Design review of a minibinder against a UPF0386 protein

The target is the UPF0386 protein GCM10011316_33720 from Stappiaceae, or possibly one domain of it.

Target sequence: MRKAAVNRLFARIRTVFPMDISKAEQRVLHLLAQGGRIRVEKDDRGQIERIETITRDGWYWSGCDLPLFKKLKRRRFISSRNSGPYLITPLGLRRVRSQLDNR

The starting design was a 90-residue minibinder: PEEGEPLTAEELAEGEKLFPKTVAGIKEIARLFRELLEENGLNGTEEAPEIAKGIMASIRAYIEEEFASNRELRERALAIMYSRILAVLQ

Computed backbone of the complex, before any changes:
């Protein structure tokens, strides 16, 4: 009874303050956690116009479009150093591991 | 401001102007938390602060992500959240 009430409260928190990652986000982050990377191509104004998601073994993977990439970047789950490829961050690692553990 | 310090009415009103959806959400969760403690006889028990810790950790995670690029707004939102949630415990 009290456990159910507490569970309902935290379910409401997740609705009001959404922190869950989508299945699409999870797939991208899982690939990156295994050693994958995202390369970007910029337009003449320096804006990211195209991305390529690449597995650890070098295969192209088509599951991440530009809107999803921008969402992951905005959420700070991925970052780039010295104009290099985008890699998963410690925050992203915690999110995908927490989702997999149902946390 | 440090955790648990009450905010003035002026500081609360400023938060509502700066990030009204976040403040509204905090107020709704604080109301639900208060109702949960009342309905289950948890006021004054050790369980109440533990539940509060979980609530604050969850909302903190959201605030840190949502306001990741604006330290001033992030710190203000956290202060409001801590103040509102801890006030439920008295």
């Amino acid at each position: 009874m009290r456990k159910a009430a507490v569970n309902r409260l935290f379910a409401r928190i997740r609705t009001v303050f959404p922190m869950d990652i989508s299945k699409a986000e999870q797939r991208v982050l899982h690939l990156l956690a295994q050693g994958g990377r995202i390369r970007v191509e910029k337009d003449d104004r320096g804006q990211i116009e195209r991305i390529e998601t690449i597995t650890r073994d070098g295969w192209y993977w088509s599951g991440c479009d530009l809107p999803l990439f921008k969402k992951l970047k905005r959420r700070r789950f991925i970052s780039s150093r010295n104009s290099g490829p985008y890699l998963i961050t410690p925050l992203g690692l915690r999110r995908v591991r927490s989702q997999l553990d149902n946390r | 401001p440090e955790e648990g310090e009450p905010l003035t009415a002026e500081e609360l009103a400023e938060g509502e102007k700066l990030f009204p959806k976040t403040v509204a959400g905090i107020k709704e969760i604080a109301r639900l938390f208060r109702e949960l403690l009342e309905e289950n006889g948890l006021n004054g028990t050790e369980e109440a602060p533990e539940i509060a810790k979980g609530i604050m950790a969850s909302i903190r995670a959201y605030i840190e992500e949502e306001f990741a690029s604006n330290r001033e707004l992030r710190e203000r939102a956290l202060a409001i959240m801590y103040s509102r949630i801890l006030a439920v415990l008295q």

The starting site combined a hydrophobic stretch of the target, from A5 and V6 through L9, F10 and I13 to the F17, P18 and M19 loop, with the basic residues R2, R12, R75 and R76. Binder helices 1 and 2 covered the hydrophobic surface, and glutamates paired with several of the arginines. All structures and outcomes described here were computational predictions, not experimental measurements. Each variant was compared with the parent sequence, meaning the best design up to that point, and every mutation was in the binder.

The first variant combined I29W, I55W and Y62I. In helix 1, I29 had rested against target R12 and I13. In helix 2, I55 had covered target L9, F10 and I13, and Y62 had covered F17, P18 and M19. The variant ranked far worse and could not be placed reliably on the target. The tryptophans may have crowded the interface while the isoleucine left a gap, but their effects could not be separated.

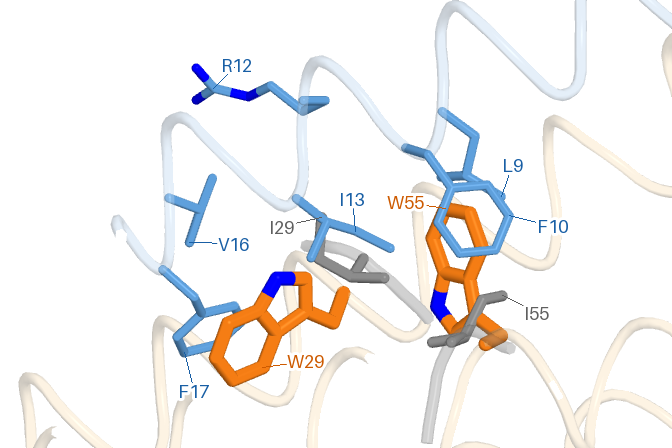
I29W and I55W overlaid on the parent pose near target L9, F10, R12, I13, V16 and F17, with old side chains gray, new ones orange and target residues blue. Each close-up shows one of several predicted models, with close polar atoms joined by dashes; the discussion ignores those that don't recur across predictions.

T22W, I26L and I51Y changed marginal positions: T22 and I26 in helix 1 grazed target F17, and I51 in helix 2 grazed V6, L9 and F10. The combination was predicted to be neutral and was not kept. W22 reached target F17, Y51 met V6, and L26 stayed marginal. The pose shifted and binder E66 and S69 engaged target R74, with no net benefit.

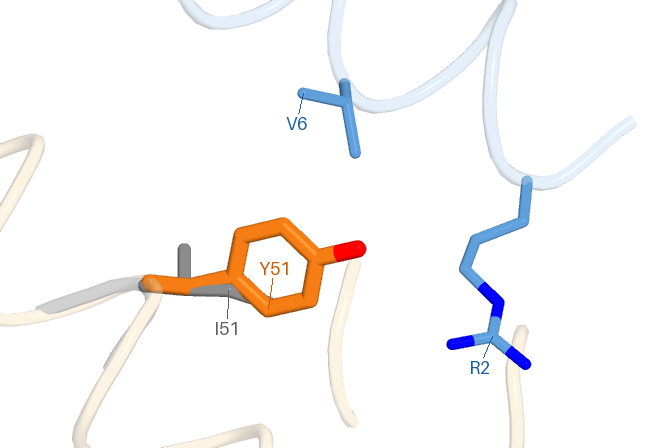
I51Y near target R2 and V6, with the old binder overlaid on the new pose.

P20A replaced a helix 1 proline that had no consistent contact with the target. This variant was predicted to bind far better and became the parent sequence. A20 made no lasting contact either, but the pose shifted and the binder's N-terminal loop engaged. Binder E5 formed a salt bridge with target K42 and a hydrogen bond with Y86, and binder T8 hydrogen-bonded to target Q47. Proline lacks the amide hydrogen that a regular helix needs, so its removal may have let helix 1 adjust and bring the loop into place.

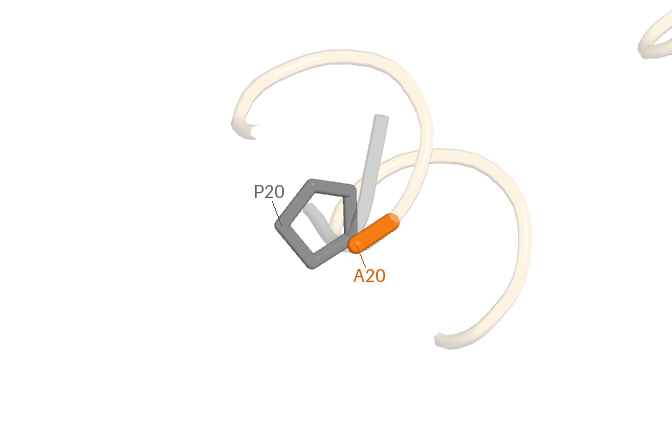
P20A, with the old binder overlaid on the new pose and no target residue close enough to draw.

E66H altered a helix 2 glutamate that formed salt bridges with target R74 and R75 and a backbone hydrogen bond to R74. The calculation disfavored it. H66 merely leaned on R75, and binder E65 moved from target R95 into a salt bridge with R75. A largely uncharged histidine probably could not replace the carboxylate between these arginines.

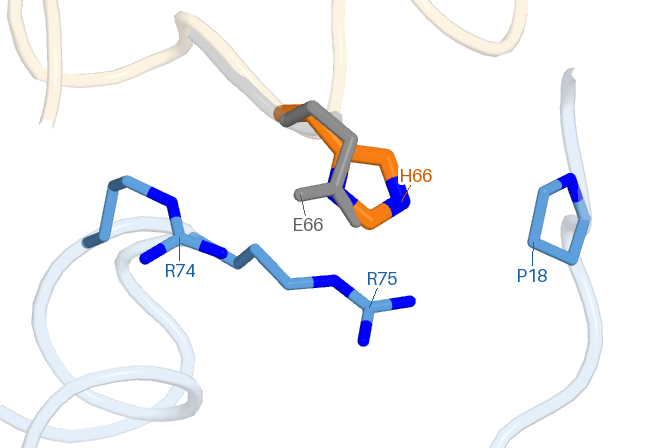
E66H with target P18, R74 and R75.

A9P placed a proline at the start of helix 1, where alanine had brushed target Q47. The ranking was essentially unchanged, and the parent was retained. The light contact persisted, and proline is generally tolerated in a helix's first turn.

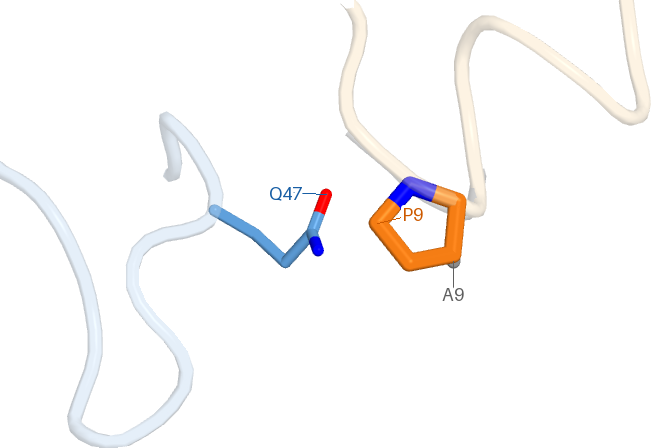
A9P beside target Q47.

P1R, L18V and I59Q were tested together. P1 had been free of the target, L18 in helix 1 had lain against target R74, and I59 in helix 2 against F17. The variant ranked worse. R1 found no partner, V18 nearly lost R74, and Q59 remained on F17. Either the shorter valine or a polar amide against an aromatic ring could have been responsible.

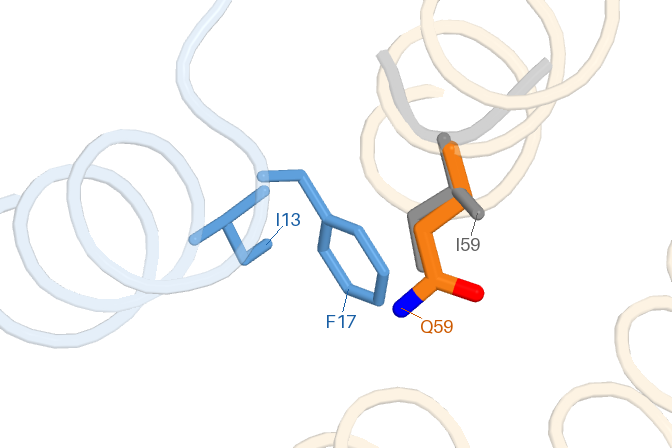
I59Q with target I13 and F17.

E11P, I29L and L36R all fell in helix 1. E11 had formed a salt bridge with target K73, I29 had touched R12 and I13, and L36 had covered A5, V6 and L9. The predicted effect was strongly deleterious. P11 lost K73, L29 moved to I13, V16 and F17, and R36 only skimmed L9. Binder E5 and T8 also lost their hydrogen bonds to target Y86 and Q47. The missing acid and a charge facing hydrophobic surface were both plausible causes.

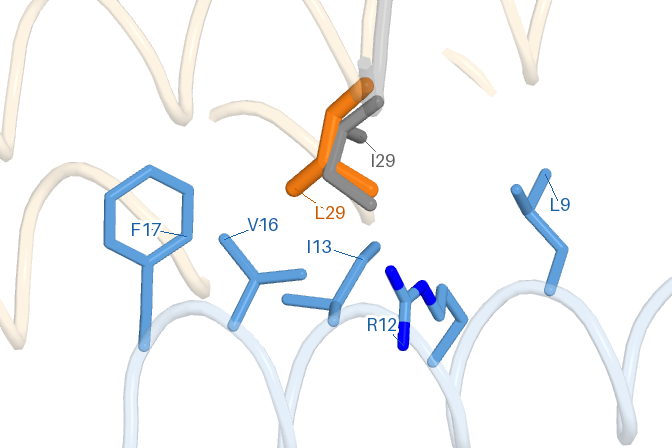
I29L with target L9, R12, I13, V16 and F17.

E38R reversed a helix 1 charge that had no regular target partner. It was predicted to be neutral and was left out. The arginine also stayed clear of the target, which probably explained the indifference.

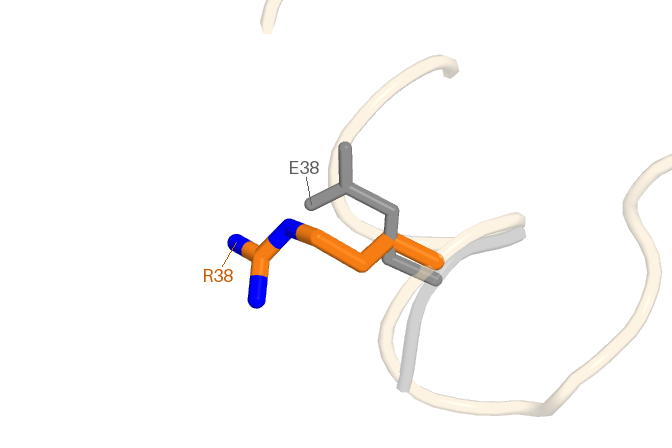
E38R, with no target residue close enough to draw.

I55T put a smaller, polar residue where isoleucine covered target L9, F10 and I13. The variant ranked about level with the parent, which stayed in place. T55 kept only I13, so full coverage from this position appeared dispensable.

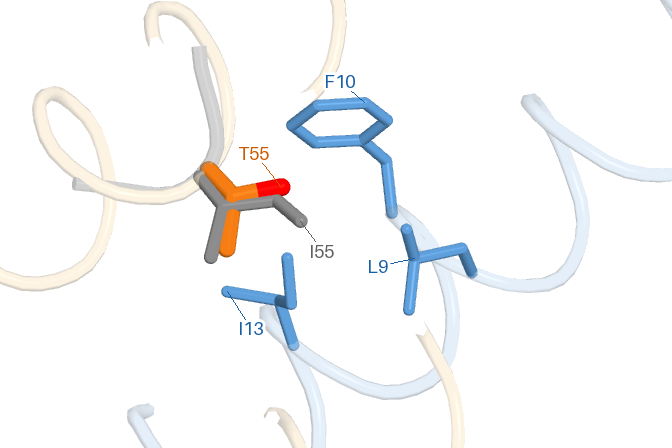
I55T with target L9, F10 and I13.

E2V, E11D and E66S changed three glutamates. E2 had brushed target R81, E11 had paired with K73, and E66 with R74 and R75. The variant was predicted to bind much worse. V2 and S66 had no stable partners, and D11 only grazed target R76. Binder T8 lost target Q47 and binder L18 lost R74, although E65 picked up R75. The lost salt bridges were the likely cause, with aspartate perhaps too short to reach K73, but no mutation was isolated.

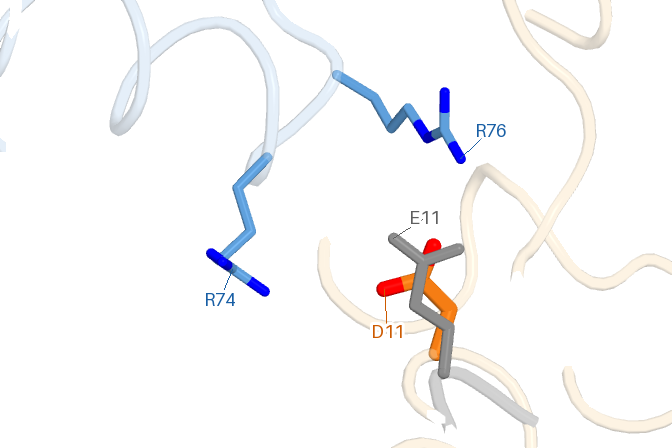
E11D near target R74 and R76, with the old binder overlaid on the new pose.

E65W replaced a helix 2 glutamate that lay against target M19, R75 and F77 and formed a salt bridge with R95. It was disfavored by the calculation. W65 kept these neighbors and added target I21, but could not form the salt bridge. Charge pairing seemed to be worth more here than extra hydrophobic surface.

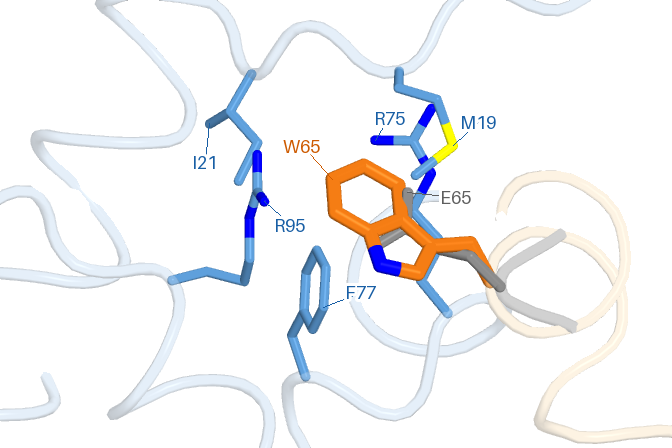
E65W with target M19, I21, R75, F77 and R95.

R31E reversed the charge of a helix 1 residue that did not engage the target. The ranking hardly moved, and the mutation was not adopted. E31 found no partner, and binder T8 lost some packing against target Q47. Adding an acid without a basic partner apparently offered nothing.

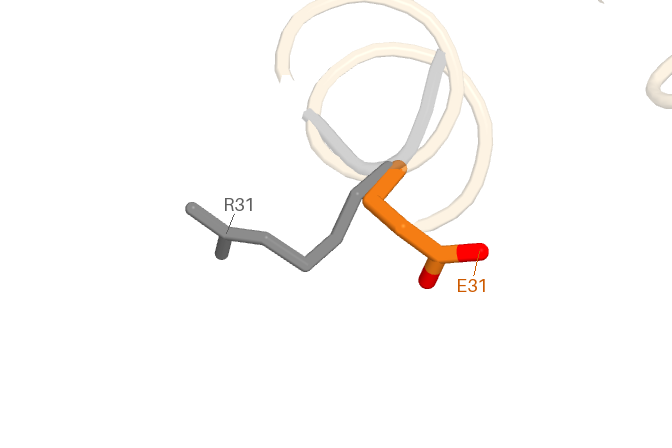
R31E, with no target residue close enough to draw.

P6E changed an N-terminal loop proline that lightly touched target K73. The prediction was neutral, so the parent stood. E6 made no persistent contact, binder E5 switched its salt bridge from target K42 to K73, and binder E11 packed less against K73. The loop seemed to have traded one interaction for another.

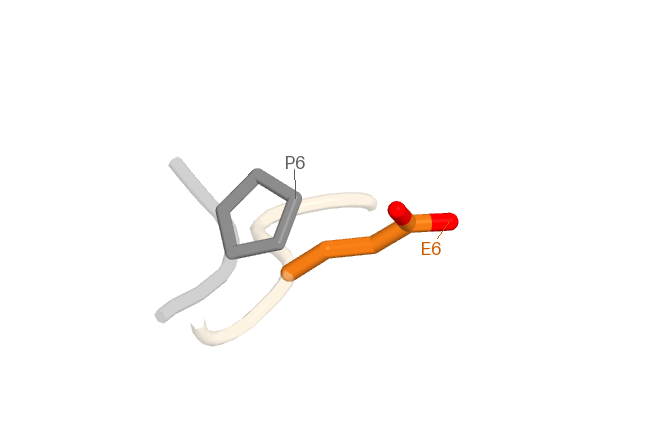
P6E, with no target residue close enough to draw.

E3D shortened a loop glutamate that formed a salt bridge with target R76. It ranked on a par with the parent and was not carried forward. D3 only brushed target R76, S80 and R81, suggesting that this peripheral salt bridge contributed little.

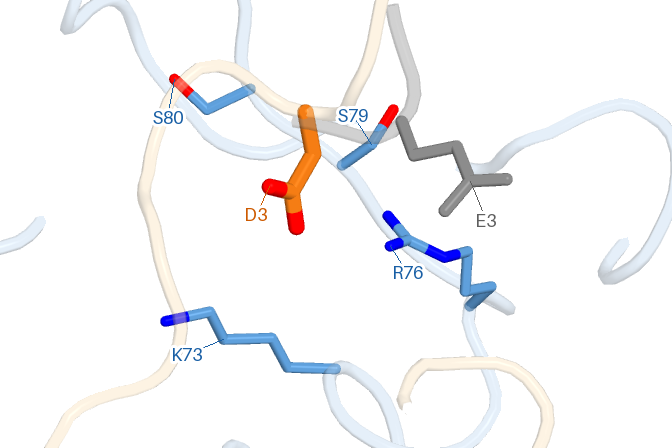
E3D with target K73, R76, S79 and S80.

P1K, E3D and N40H were combined. P1 had no target partner, E3 paired with target R76, and N40 in helix 1 touched R2. The calculation showed no clear preference, and the parent remained. K1 and D3 made no lasting contacts, H40 moved to target A5, and binder E65 packed less against R95. The R76 salt bridge again looked expendable.

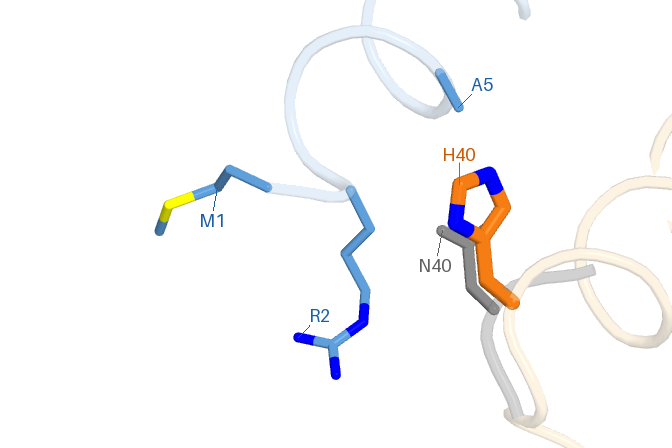
N40H with target M1, R2 and A5.

G15L, N40E and S58Q spanned helices 1 and 2. G15 had been out of contact, N40 had touched target R2, and S58 had grazed F10 and I13. The variant was predicted to bind better and became the parent sequence. L15 brushed target R74, E40 lay against R2 and A5, and Q58 packed against F10 and I13. In the binder's loop, E5 gained a backbone hydrogen bond with target S80, and P6 and L7 engaged K73, while binder L36 lost L9. A helix steadied by replacing glycine, an acid near R2 and the longer glutamine might each have helped, but none was tested alone.

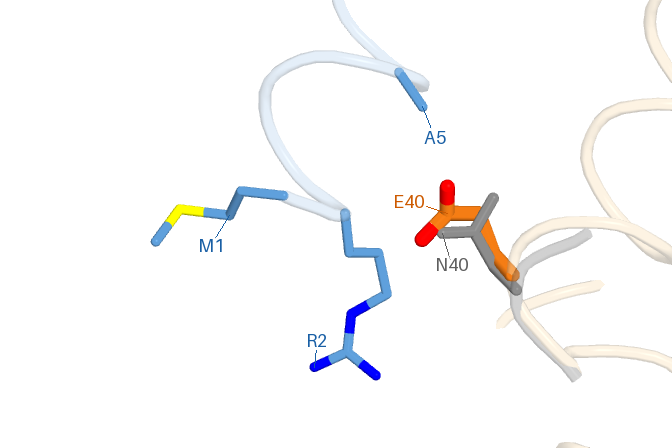
N40E with target M1, R2 and A5.

E10L replaced a helix 1 glutamate that formed a salt bridge with target R45 and touched Q47, including through a backbone hydrogen bond. It was predicted to be deleterious. L10 kept only the packing against Q47, and binder T8 lost target I48. A new salt bridge from binder E2 to target R81 apparently did not offset the lost polar interactions.

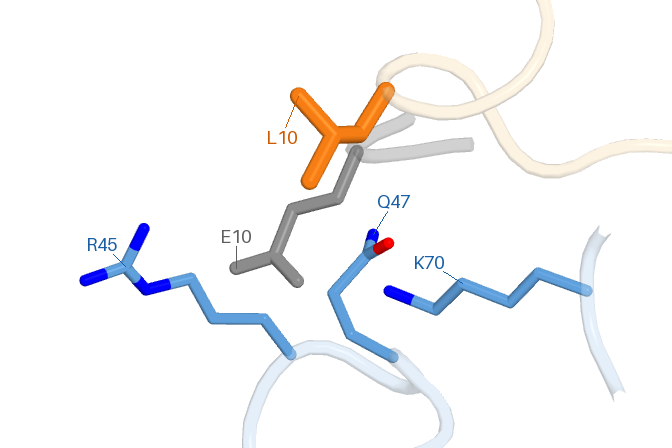
E10L with target R45, Q47 and K70.

E11Y, F33W and S69E came together. E11 had contacted target K70 and paired with K73, F33 in helix 1 had touched L9, and loop residue S69 had hydrogen-bonded to the R74 backbone. The variant ranked far worse. W33 stayed on L9, but Y11 and E69 only grazed R76. Binder E5 lost its bonds to target K42 and S80, and P6 its bond to K73. Losing the polar anchors at 11 and 69 may have loosened this side of the interface, although their shares were unresolved.

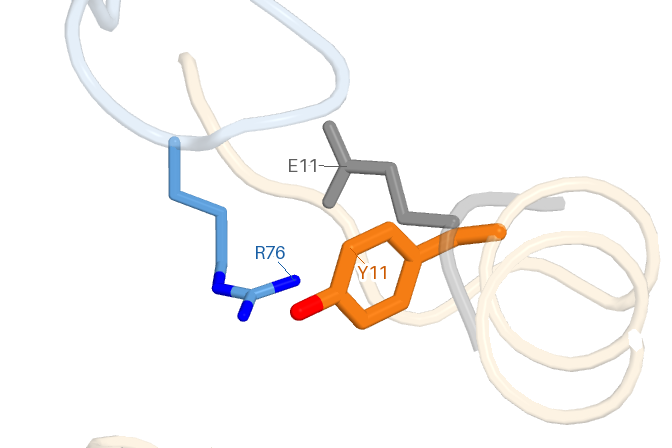
E11Y near target R76, with the old binder overlaid on the new pose.

Y62H put a smaller ring where tyrosine covered target F17, P18 and M19. It was predicted to bind worse. H62 kept F17 and hydrogen-bonded to the P18 backbone, but no longer packed against P18 or M19. Binder I26 and I29 reached target F17, while the N-terminal loop lost contacts with S80, K73 and I48. The larger ring probably seated the binder better.

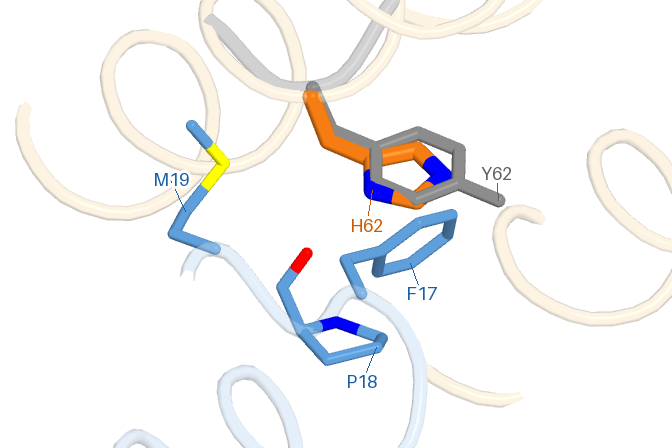
Y62H with target F17, P18 and M19.

The best design overall carried G15L, P20A, N40E and S58Q. It ranked far better than the starting design, and its interface was predicted with confidence.

Final sequence: PEEGEPLTAEELAELEKLFAKTVAGIKEIARLFRELLEEEGLNGTEEAPEIAKGIMAQIRAYIEEEFASNRELRERALAIMYSRILAVLQ

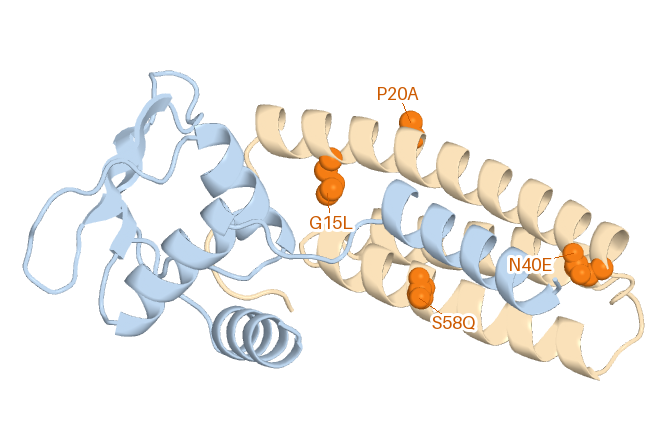
The final complex, with the target pale blue, the binder pale orange and side chains that differ from the start as orange spheres.

The predictions favored a binder that covered the target's hydrophobic stretch and supplied acids to specific basic residues. Binder I29, F33, L36, I55, Q58 and I59 covered the target from A5 to F17, with threonine tolerated at 55, and tyrosine was preferred over histidine at 62 against F17, P18 and M19. Single mutations supported glutamate at binder 10 for target R45, at 65 for R95 and at 66 for R74 and R75. Glutamate at 11, facing target K73, also looked important: every variant that replaced it ranked far worse, though always alongside other mutations. Alanine was strongly favored over proline at 20, probably because it let the N-terminal loop reach target K42, Q47 and Y86.

The calculations argued against replacing these glutamates and, less conclusively, against bulky tryptophans at 29 and 55, arginine at 36 or the loss of serine at 69. Charge changes at binder 31 and 38, away from the target, brought no predicted benefit.